# A nanobody against profilin, side chain by side chain

The surface this nanobody covers on profilin, an actin-binding protein here taken from a rosid plant, is built mainly from the two ends of the chain. The N-terminal tip and first helix lie beside the C-terminal helix, with a strand and a loop bordering the patch.

Profilin sequence: MSWQTYVDDHLMCDIDGHHLTSAAIVGHDGSVWAQSSNFPQFKPEEIAAIMKDFEEPGSLAPTGLHLGGTKYMVIQGEPGAVIRGKKGSGGVTVKKTGQALIFGIYDEPLTPGQCNMIVERLGDYLIDQGL

Starting nanobody: QVQLVESGGGVVQPGRSLRLSCAASGFTFSASSMGWYRQAPGKQRELVASVSDFFGRTNYADSVKGRFTISRDNSKNTMYLQMNSLKPEDTAVYYCAKTEFLAGGKTYIYWGQGTQVTVSS

Folding the sequences together gives this model.
């Protein structure tokens, strides 16, 4: 078993016949621990900007959350713990753990709440494991 | 220290069943990613079935799907592999394993000593 198991089995899992568009687990330094095959190729500066918002909440709001060249409007998150972004009928949830960032990208028919639940429950579990 | 002890292997005819057991100690059994691997002579060790530490999701290799069932009994710290409709191709040493997830996207696997399963006429 590997970190890819968390992505494939627990992030890209079936939710009422649907699933996240894509998902990844990324180190705070931007290194990819695991990702779905269709997760957008992102730049190091995008991860650095996300990490800055976790350390200084609100820093992304004026410019948006950028990931793989896609811009998301930052919406209500959990300061220091969860950043949530919206674009049209879809969005992104980013959960910070002690060692990693967990990304879930969704579009309808999956709801923002379902994406949040999938991403954040894995994040909370990894935090409990010291990760 | 992590200890994994397999039992239940043997020689059986094709079409018969076996149940493998893995007695575990030295870690929190119910919150662990565990699995069964097998290694046939001259082949690489392969994952047969797994149960995730997170919500207990199970997974199976295509070659055993529908025939094998992984389960665990947390009250006994024991994991099982029920092997039905056994085929000669299932002949291998079967290993119980625990996967530890590490920062930086890394893992470590603790192995049992293995138990031989031989399926032949």
């Amino acid at each position: 078993m590997s970190w890819q198991t968390y992505v494939d089995d627990h992030l890209m899992c079936d939710i009422d016949g649907h699933h996240l568009t894509s998902a990844a687990i990324v180190g705070h330094d931007g290194s990819v621990w695991a990702q779905s095959s269709n997760f957008p190729q992102f730049k190091p500066e995008e991860i650095a900007a996300i990490m800055k918002d976790f350390e200084e909440p609100g820093s992304l709001a004026p410019t948006g959350l950028h990931l793989g060249g896609t811009k998301y409007m930052v919406i209500q998150g959990e300061p220091g713990a969860v950043i949530r972004g919206k674009k049209g009928s879809g969005g992104v949830t980013v959960k910070k753990t002690g060692q990693a960032l967990i990304f879930g990208i969704y579009d309808e028919p999956l709801t923002p709440g379902q994406c949040n639940m999938i991403v954040e429950r894995l994040g909370d579990y990894l935090i409990d494991q010291g990760l | 220290q992590v200890q994994l002890v397999e039992s239940g292997g043997g020689v059986v005819q094709p079409g018969r069943s076996l149940r493998l057991s893995c007695a575990a100690s030295g870690f929190t059994f119910s919150a662990s990613s565990m699995g069964w691997y097998r290694q046939a002579p001259g082949k690489q060790r392969e994952l047969v079935a797994s149960v995730s530490d997170f919500f207990g999701r199970t997974n199976y290799a295509d070659s055993v799907k529908g025939r094998f069932t992984i389960s665990r009994d947390n009250s006994k710290n024991t994991m099982y592999l029920q092997m039905n409709s056994l085929k000669p191709e299932d002949t291998a040493v079967y290993y119980c394993a625990k996967t530890e997830f590490l920062a930086g996207g890394k893992t470590y696997i603790y192995w049992g000593q293995g138990t031989q399963v031989t399926v032949s006429s």

All structures and outcomes here are computed, so each change in binding is a prediction rather than a measurement. Residues are numbered sequentially along each chain, not by an antibody scheme. Each mutant is built on, and compared with, the best design so far, called the current lead.

## Phe101→Ser

Replacing Phe101 in the nanobody's CDR3 with serine is expected to reduce affinity sharply, and the starting design remains the current lead. The phenylalanine ring rests against profilin's Ser2, Trp3 and Tyr6. With serine, no reliable binding arrangement emerges, so there are no new contacts to inspect. A small polar side chain probably cannot stand in for the ring on this largely aromatic surface.

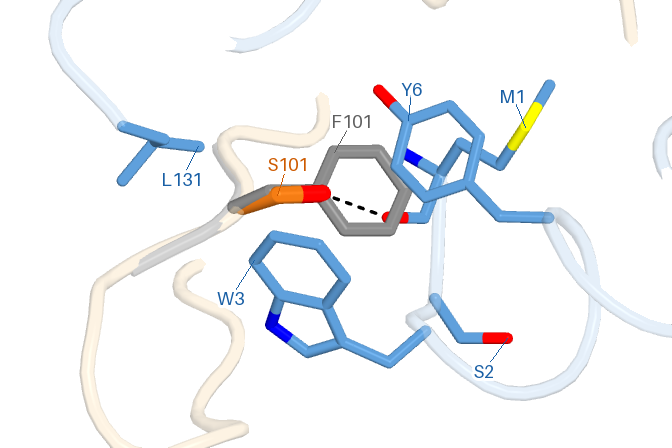
Phe101→Ser, with the old side chain in gray, the new one in orange, and profilin residues including Ser2, Trp3 and Tyr6 in blue. These views use one predicted model apiece and draw its polar contacts as dashes; a bond that most other predictions lack is treated as absent in the text.

## Phe55→Leu

In CDR2, Phe55→Leu is expected to enhance affinity, and this mutant becomes the current lead. Both side chains lie against Arg121 in profilin's C-terminal helix. The smaller leucine may fit there more comfortably, though the unchanged contact does not explain the gain.

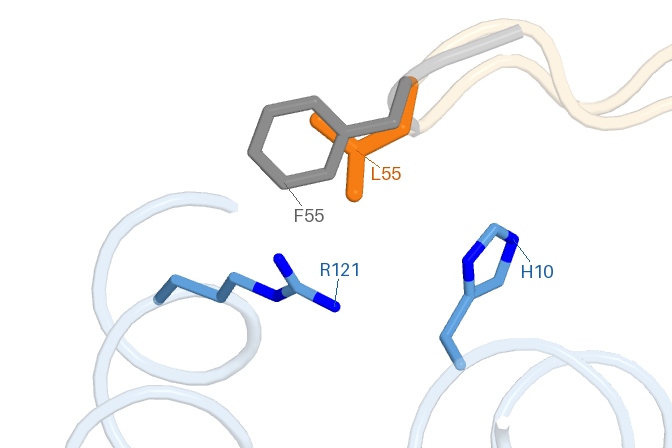
Phe55→Leu beside profilin's His10 and Arg121.

## Asp53→Tyr

Predicted affinity falls with Asp53→Tyr in CDR2, so the aspartate stays. It hydrogen-bonds to profilin's Tyr6 and Tyr125 and also leans on Tyr125. Tyrosine keeps that packing but makes neither bond. New contacts elsewhere, including nanobody Phe54 against target Tyr6, do not compensate. The ring may be too bulky for this polar spot.

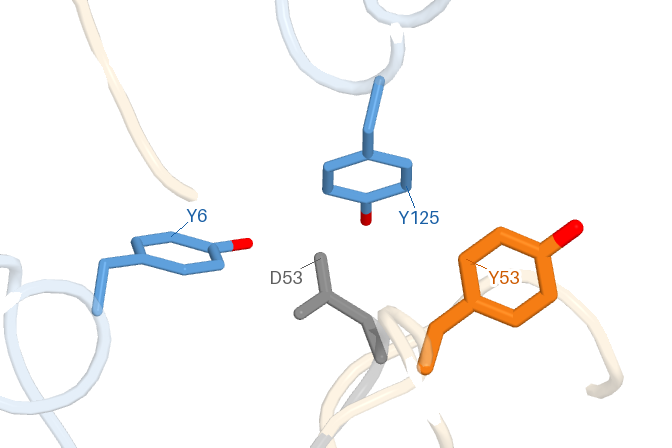
Asp53→Tyr with the target's Tyr6 and Tyr125.

## Phe101→Leu

Leucine in place of CDR3's Phe101 is expected to reduce affinity and is not kept. It reaches the same profilin residues as the ring: Ser2, Trp3 and Tyr6. Together with the serine result, this suggests that a hydrophobic side chain does part of the job, while a broad aromatic face does it better.

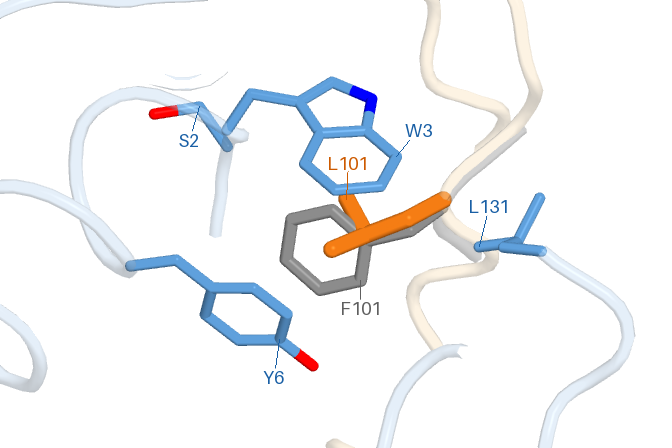
Phe101→Leu among profilin's Ser2, Trp3, Tyr6 and Leu131.

## Phe54→Tyr

The CDR2 replacement Phe54→Tyr leaves expected affinity about the same, and the current lead stands. Both rings touch profilin's His10, Arg121, Leu122 and Tyr125, spanning the terminal helices. Tyrosine adds a hydrogen bond to the Leu122 backbone, but its own backbone no longer bonds to His10. The shared ring appears to be what matters.

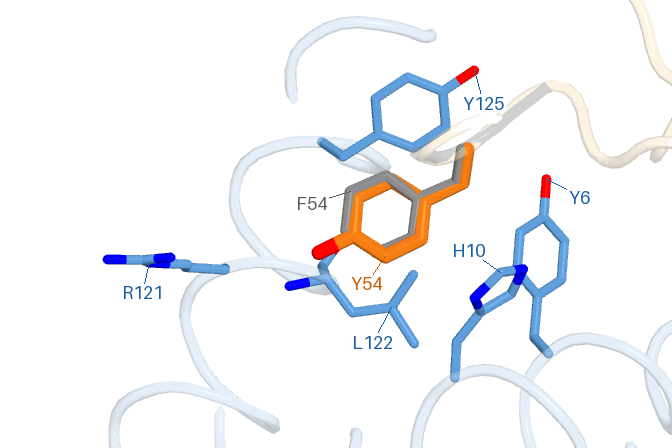
Phe54→Tyr with target residues His10, Arg121, Leu122 and Tyr125.

## Ser33→Ala

Enhanced affinity is predicted for Ser33→Ala in CDR1, which joins Leu55 in the current lead. Either residue sits against profilin's Met1. Serine's hydroxyl makes no hydrogen bond to the target, so removing it plausibly gives the greasy methionine a more suitable neighbour and avoids burying a polar group.

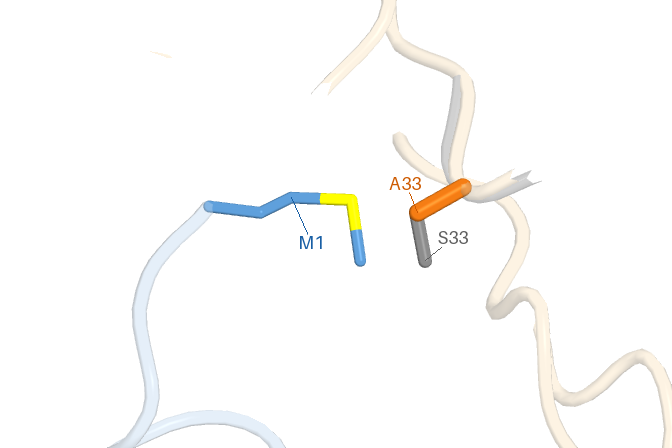
Ser33→Ala next to profilin's Met1.

## Gly105→Lys

Gly105→Lys, in CDR3, is expected to reduce affinity and is set aside. Glycine only grazes profilin's Trp3 and Trp33. Lysine settles against Trp33, as does the nanobody's Ala103, so the contacts alone do not account for the loss. The loop may need glycine's backbone freedom, or the added charge may be poorly placed.

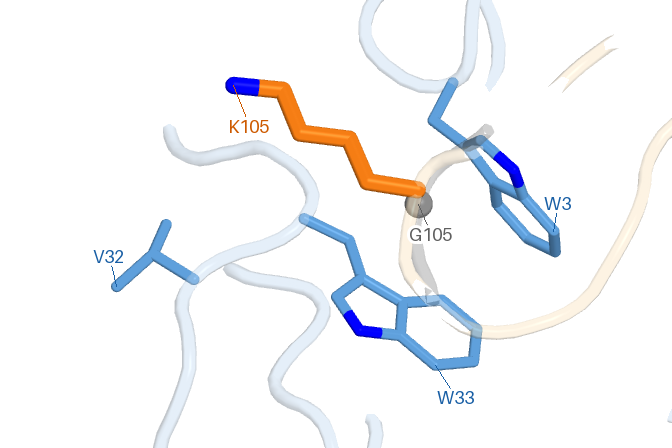
Gly105→Lys near the target's Trp3, Val32 and Trp33.

## Ser52→Asn

Predicted affinity holds steady with Ser52→Asn in CDR2, and the current lead keeps serine. The serine hydrogen-bonds to profilin's His10. Asparagine preserves that bond, adds one to Asp9 and touches Met1, while nanobody Leu55 also reaches His10. The extra interactions may merely repay the cost of stripping water from the amide.

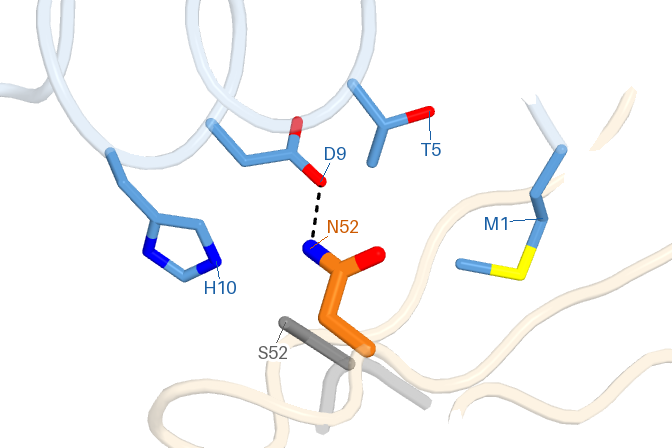
Ser52→Asn with profilin's Met1, Thr5, Asp9 and His10.

## Lys106→Leu

No appreciable change in affinity is expected from Lys106→Leu in CDR3, which is not carried forward. Both residues hydrogen-bond to profilin's Trp3 through their backbone. That likely explains why a charged side chain and a hydrophobic one serve about equally well.

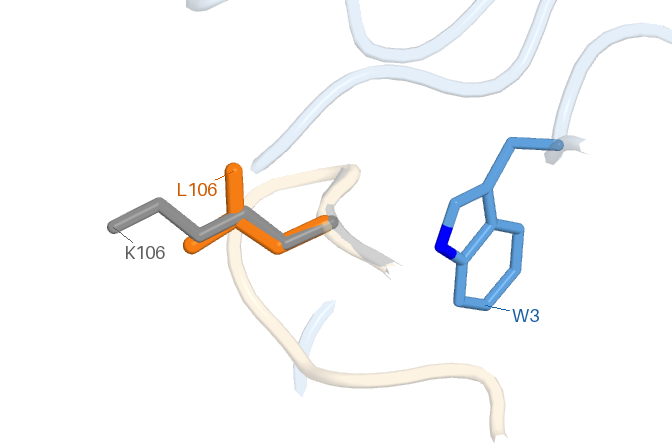
Lys106→Leu alongside the target's Trp3.

## Asp53→Glu

Lengthening CDR2's Asp53 to glutamate is expected to reduce affinity, so the current lead is unchanged. Glutamate retains the hydrogen bonds to profilin's Tyr6 and Tyr125 but loses the packing against Tyr6 that aspartate has in this lead. Elsewhere, nanobody Ala103 gains contact with target Trp33, and nanobody Arg57 comes close to the similarly positive Arg121 of profilin. As with tyrosine, a longer side chain seems to fit poorly, even when the bonds survive.

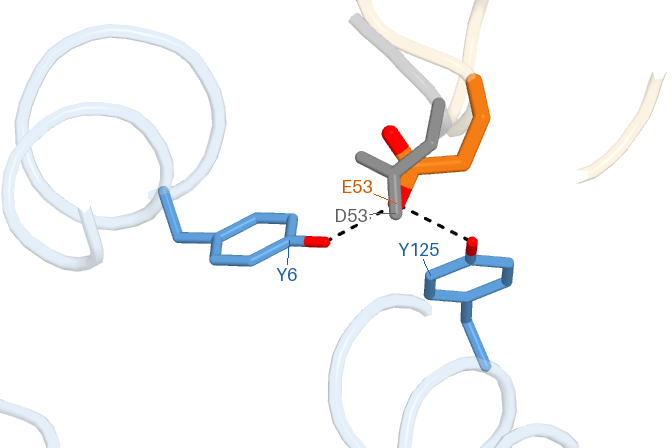
Asp53→Glu beside profilin's Tyr6 and Tyr125.

## Asn59→Asp

The CDR2 mutant Asn59→Asp roughly matches the current lead in predicted affinity and does not displace it. Asparagine hydrogen-bonds to profilin's Asp9, whereas aspartate loses that bond and puts a negative charge near another. The contacts would suggest a penalty and leave the neutral result unexplained.

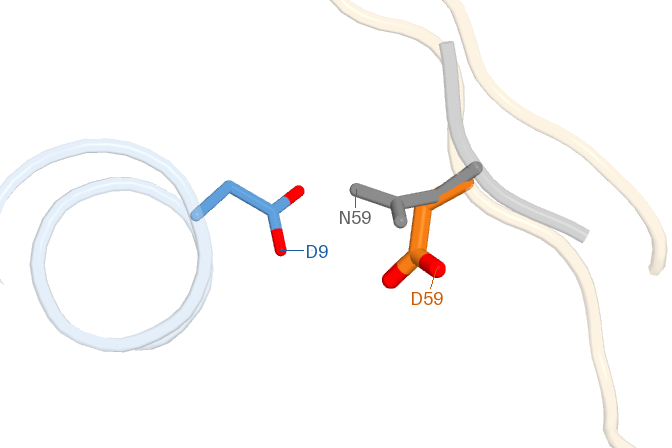
Asn59→Asp near the target's Asp9.

## Thr99→Leu

Reduced affinity is expected for Thr99→Leu in CDR3, and threonine is retained. Both residues touch profilin's Met1, but with leucine present, the nanobody's Ala33 loses its own contact with that methionine. The larger side chain may crowd a space that several nanobody residues share.

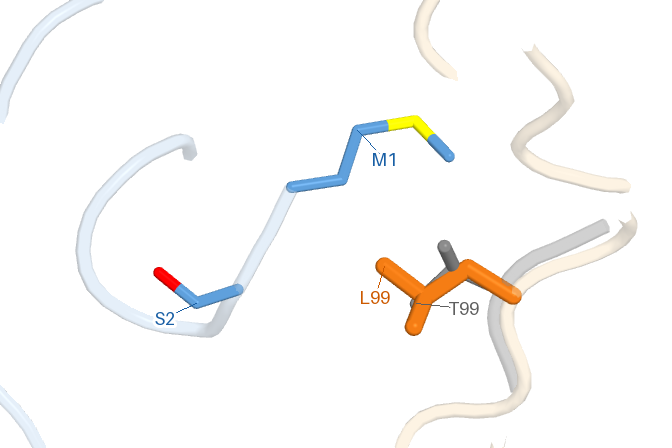
Thr99→Leu with profilin's Met1 and Ser2.

## Phe54→Tyr with Ala33 present

Made on the lead that now carries Ala33, Phe54→Tyr again leaves predicted affinity essentially unchanged, and phenylalanine stays. This time tyrosine keeps the backbone hydrogen bond to profilin's His10 and adds one to the Leu122 backbone, but loses contact with Arg121. It still lies against His10, Leu122 and Tyr125. In neither setting does the hydroxyl bring a clear benefit.

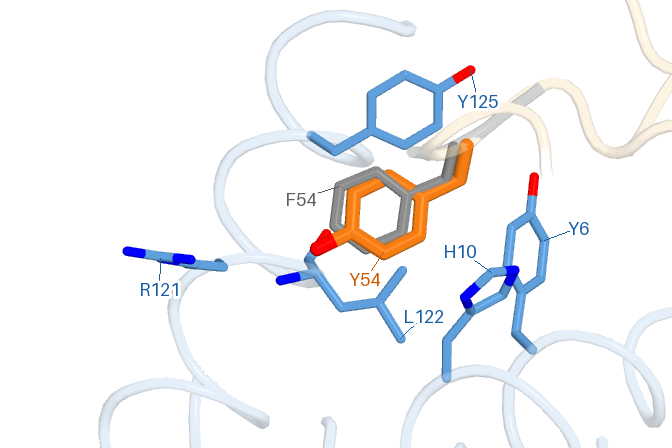
Phe54→Tyr among profilin's Tyr6, His10, Arg121, Leu122 and Tyr125.

## Ser52→Asp, Asp53→Asn and Arg57→Pro

Together, the CDR2 replacements Ser52→Asp, Asp53→Asn and Arg57→Pro are expected to enhance affinity, and all three enter the current lead. Asp52 trades serine's hydrogen bond to profilin's His10 for one to Tyr6, and nestles against Met1 and Tyr6. Asn53 keeps packing against target Tyr125 but gives up aspartate's hydrogen bonds and its Tyr6 contact. Pro57 has no lasting contact with profilin, where arginine lay against Asp9 and His10.

Their neighbours adjust too. Nanobody Phe54 gains contact with target Tyr6, and Leu55 with Thr5 and Tyr6. Meanwhile, the nanobody loses the contact from Ala33 to Met1, the backbone bond from Phe54 to His10, and the bond from Asn59 to Asp9. The loop appears to reseat along profilin's first helix, but no single replacement can be credited, since none is tested alone.

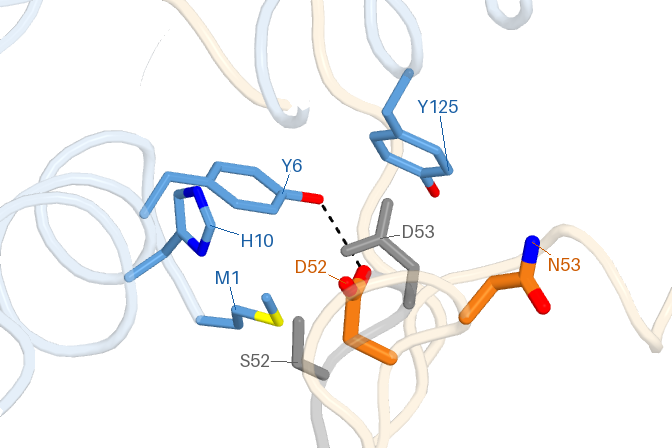
Ser52→Asp and Asp53→Asn with the target's Met1, Tyr6, His10 and Tyr125.

## Leu55→Arg

A large drop in affinity is predicted for Leu55→Arg in CDR2, so leucine stays. In the current lead, it touches profilin's Met1, Thr5, Tyr6, Asp9 and His10. Arginine instead lies against target Arg121, bringing positive charges together. Nanobody Asp52 also lets go of Met1 and Tyr6 and bonds to His10, while Ala33 and Thr99 regain contact with Met1. Lost packing and charge repulsion probably both contribute.

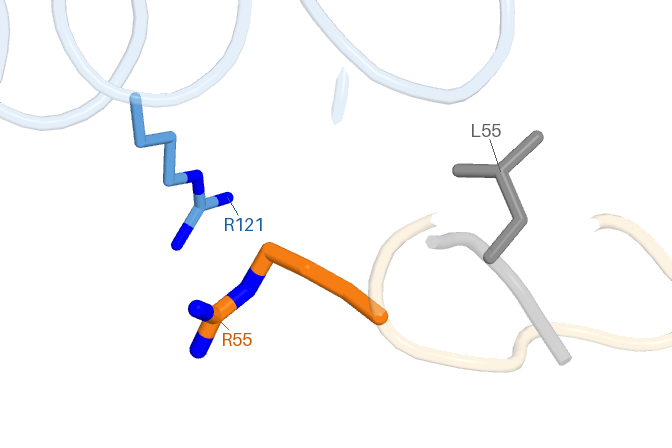
Leu55→Arg near profilin's Arg121, with the old nanobody laid onto the new pose.

## The resulting design

The best design in the series carries Ser33→Ala, Ser52→Asp, Asp53→Asn, Phe55→Leu and Arg57→Pro. Its interface is confidently modelled, and its expected affinity is far higher than that of the start.

Final nanobody: QVQLVESGGGVVQPGRSLRLSCAASGFTFSASAMGWYRQAPGKQRELVASVDNFLGPTNYADSVKGRFTISRDNSKNTMYLQMNSLKPEDTAVYYCAKTEFLAGGKTYIYWGQGTQVTVSS

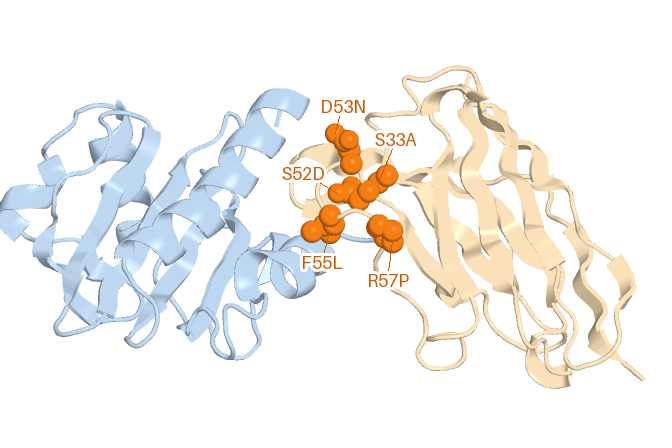
The whole complex, with profilin in pale blue, the nanobody in pale orange, and side chains that differ from the start as orange spheres.

## What profilin wants from a binder

The predictions favor hydrophobic side chains across profilin's N-terminus and terminal helices. On the nanobody, that means phenylalanine at 101 over target Met1, Ser2, Trp3 and Tyr6, an aromatic ring at 54 bridging the helices, and leucine at 55 along the first helix. Hydrogen bonds surround this core: the backbones of nanobody residues 102 and 106 engage target Trp3, framework Tyr37 holds the Met1 backbone, and CDR2's Thr58 and Asn59 reach target Asp9 and Thr5, respectively.

Nearby, the modelled preference is for compact nanobody residues: alanine at 33, threonine at 99, glycine at 105 and a short polar side chain at 53, with Asp52, Asn53 and Pro57 favored as a set. The predictions argue against removing the ring at 101, adding bulk at 53, 99 or 105, and placing a positive charge at 55, within reach of profilin's Arg121.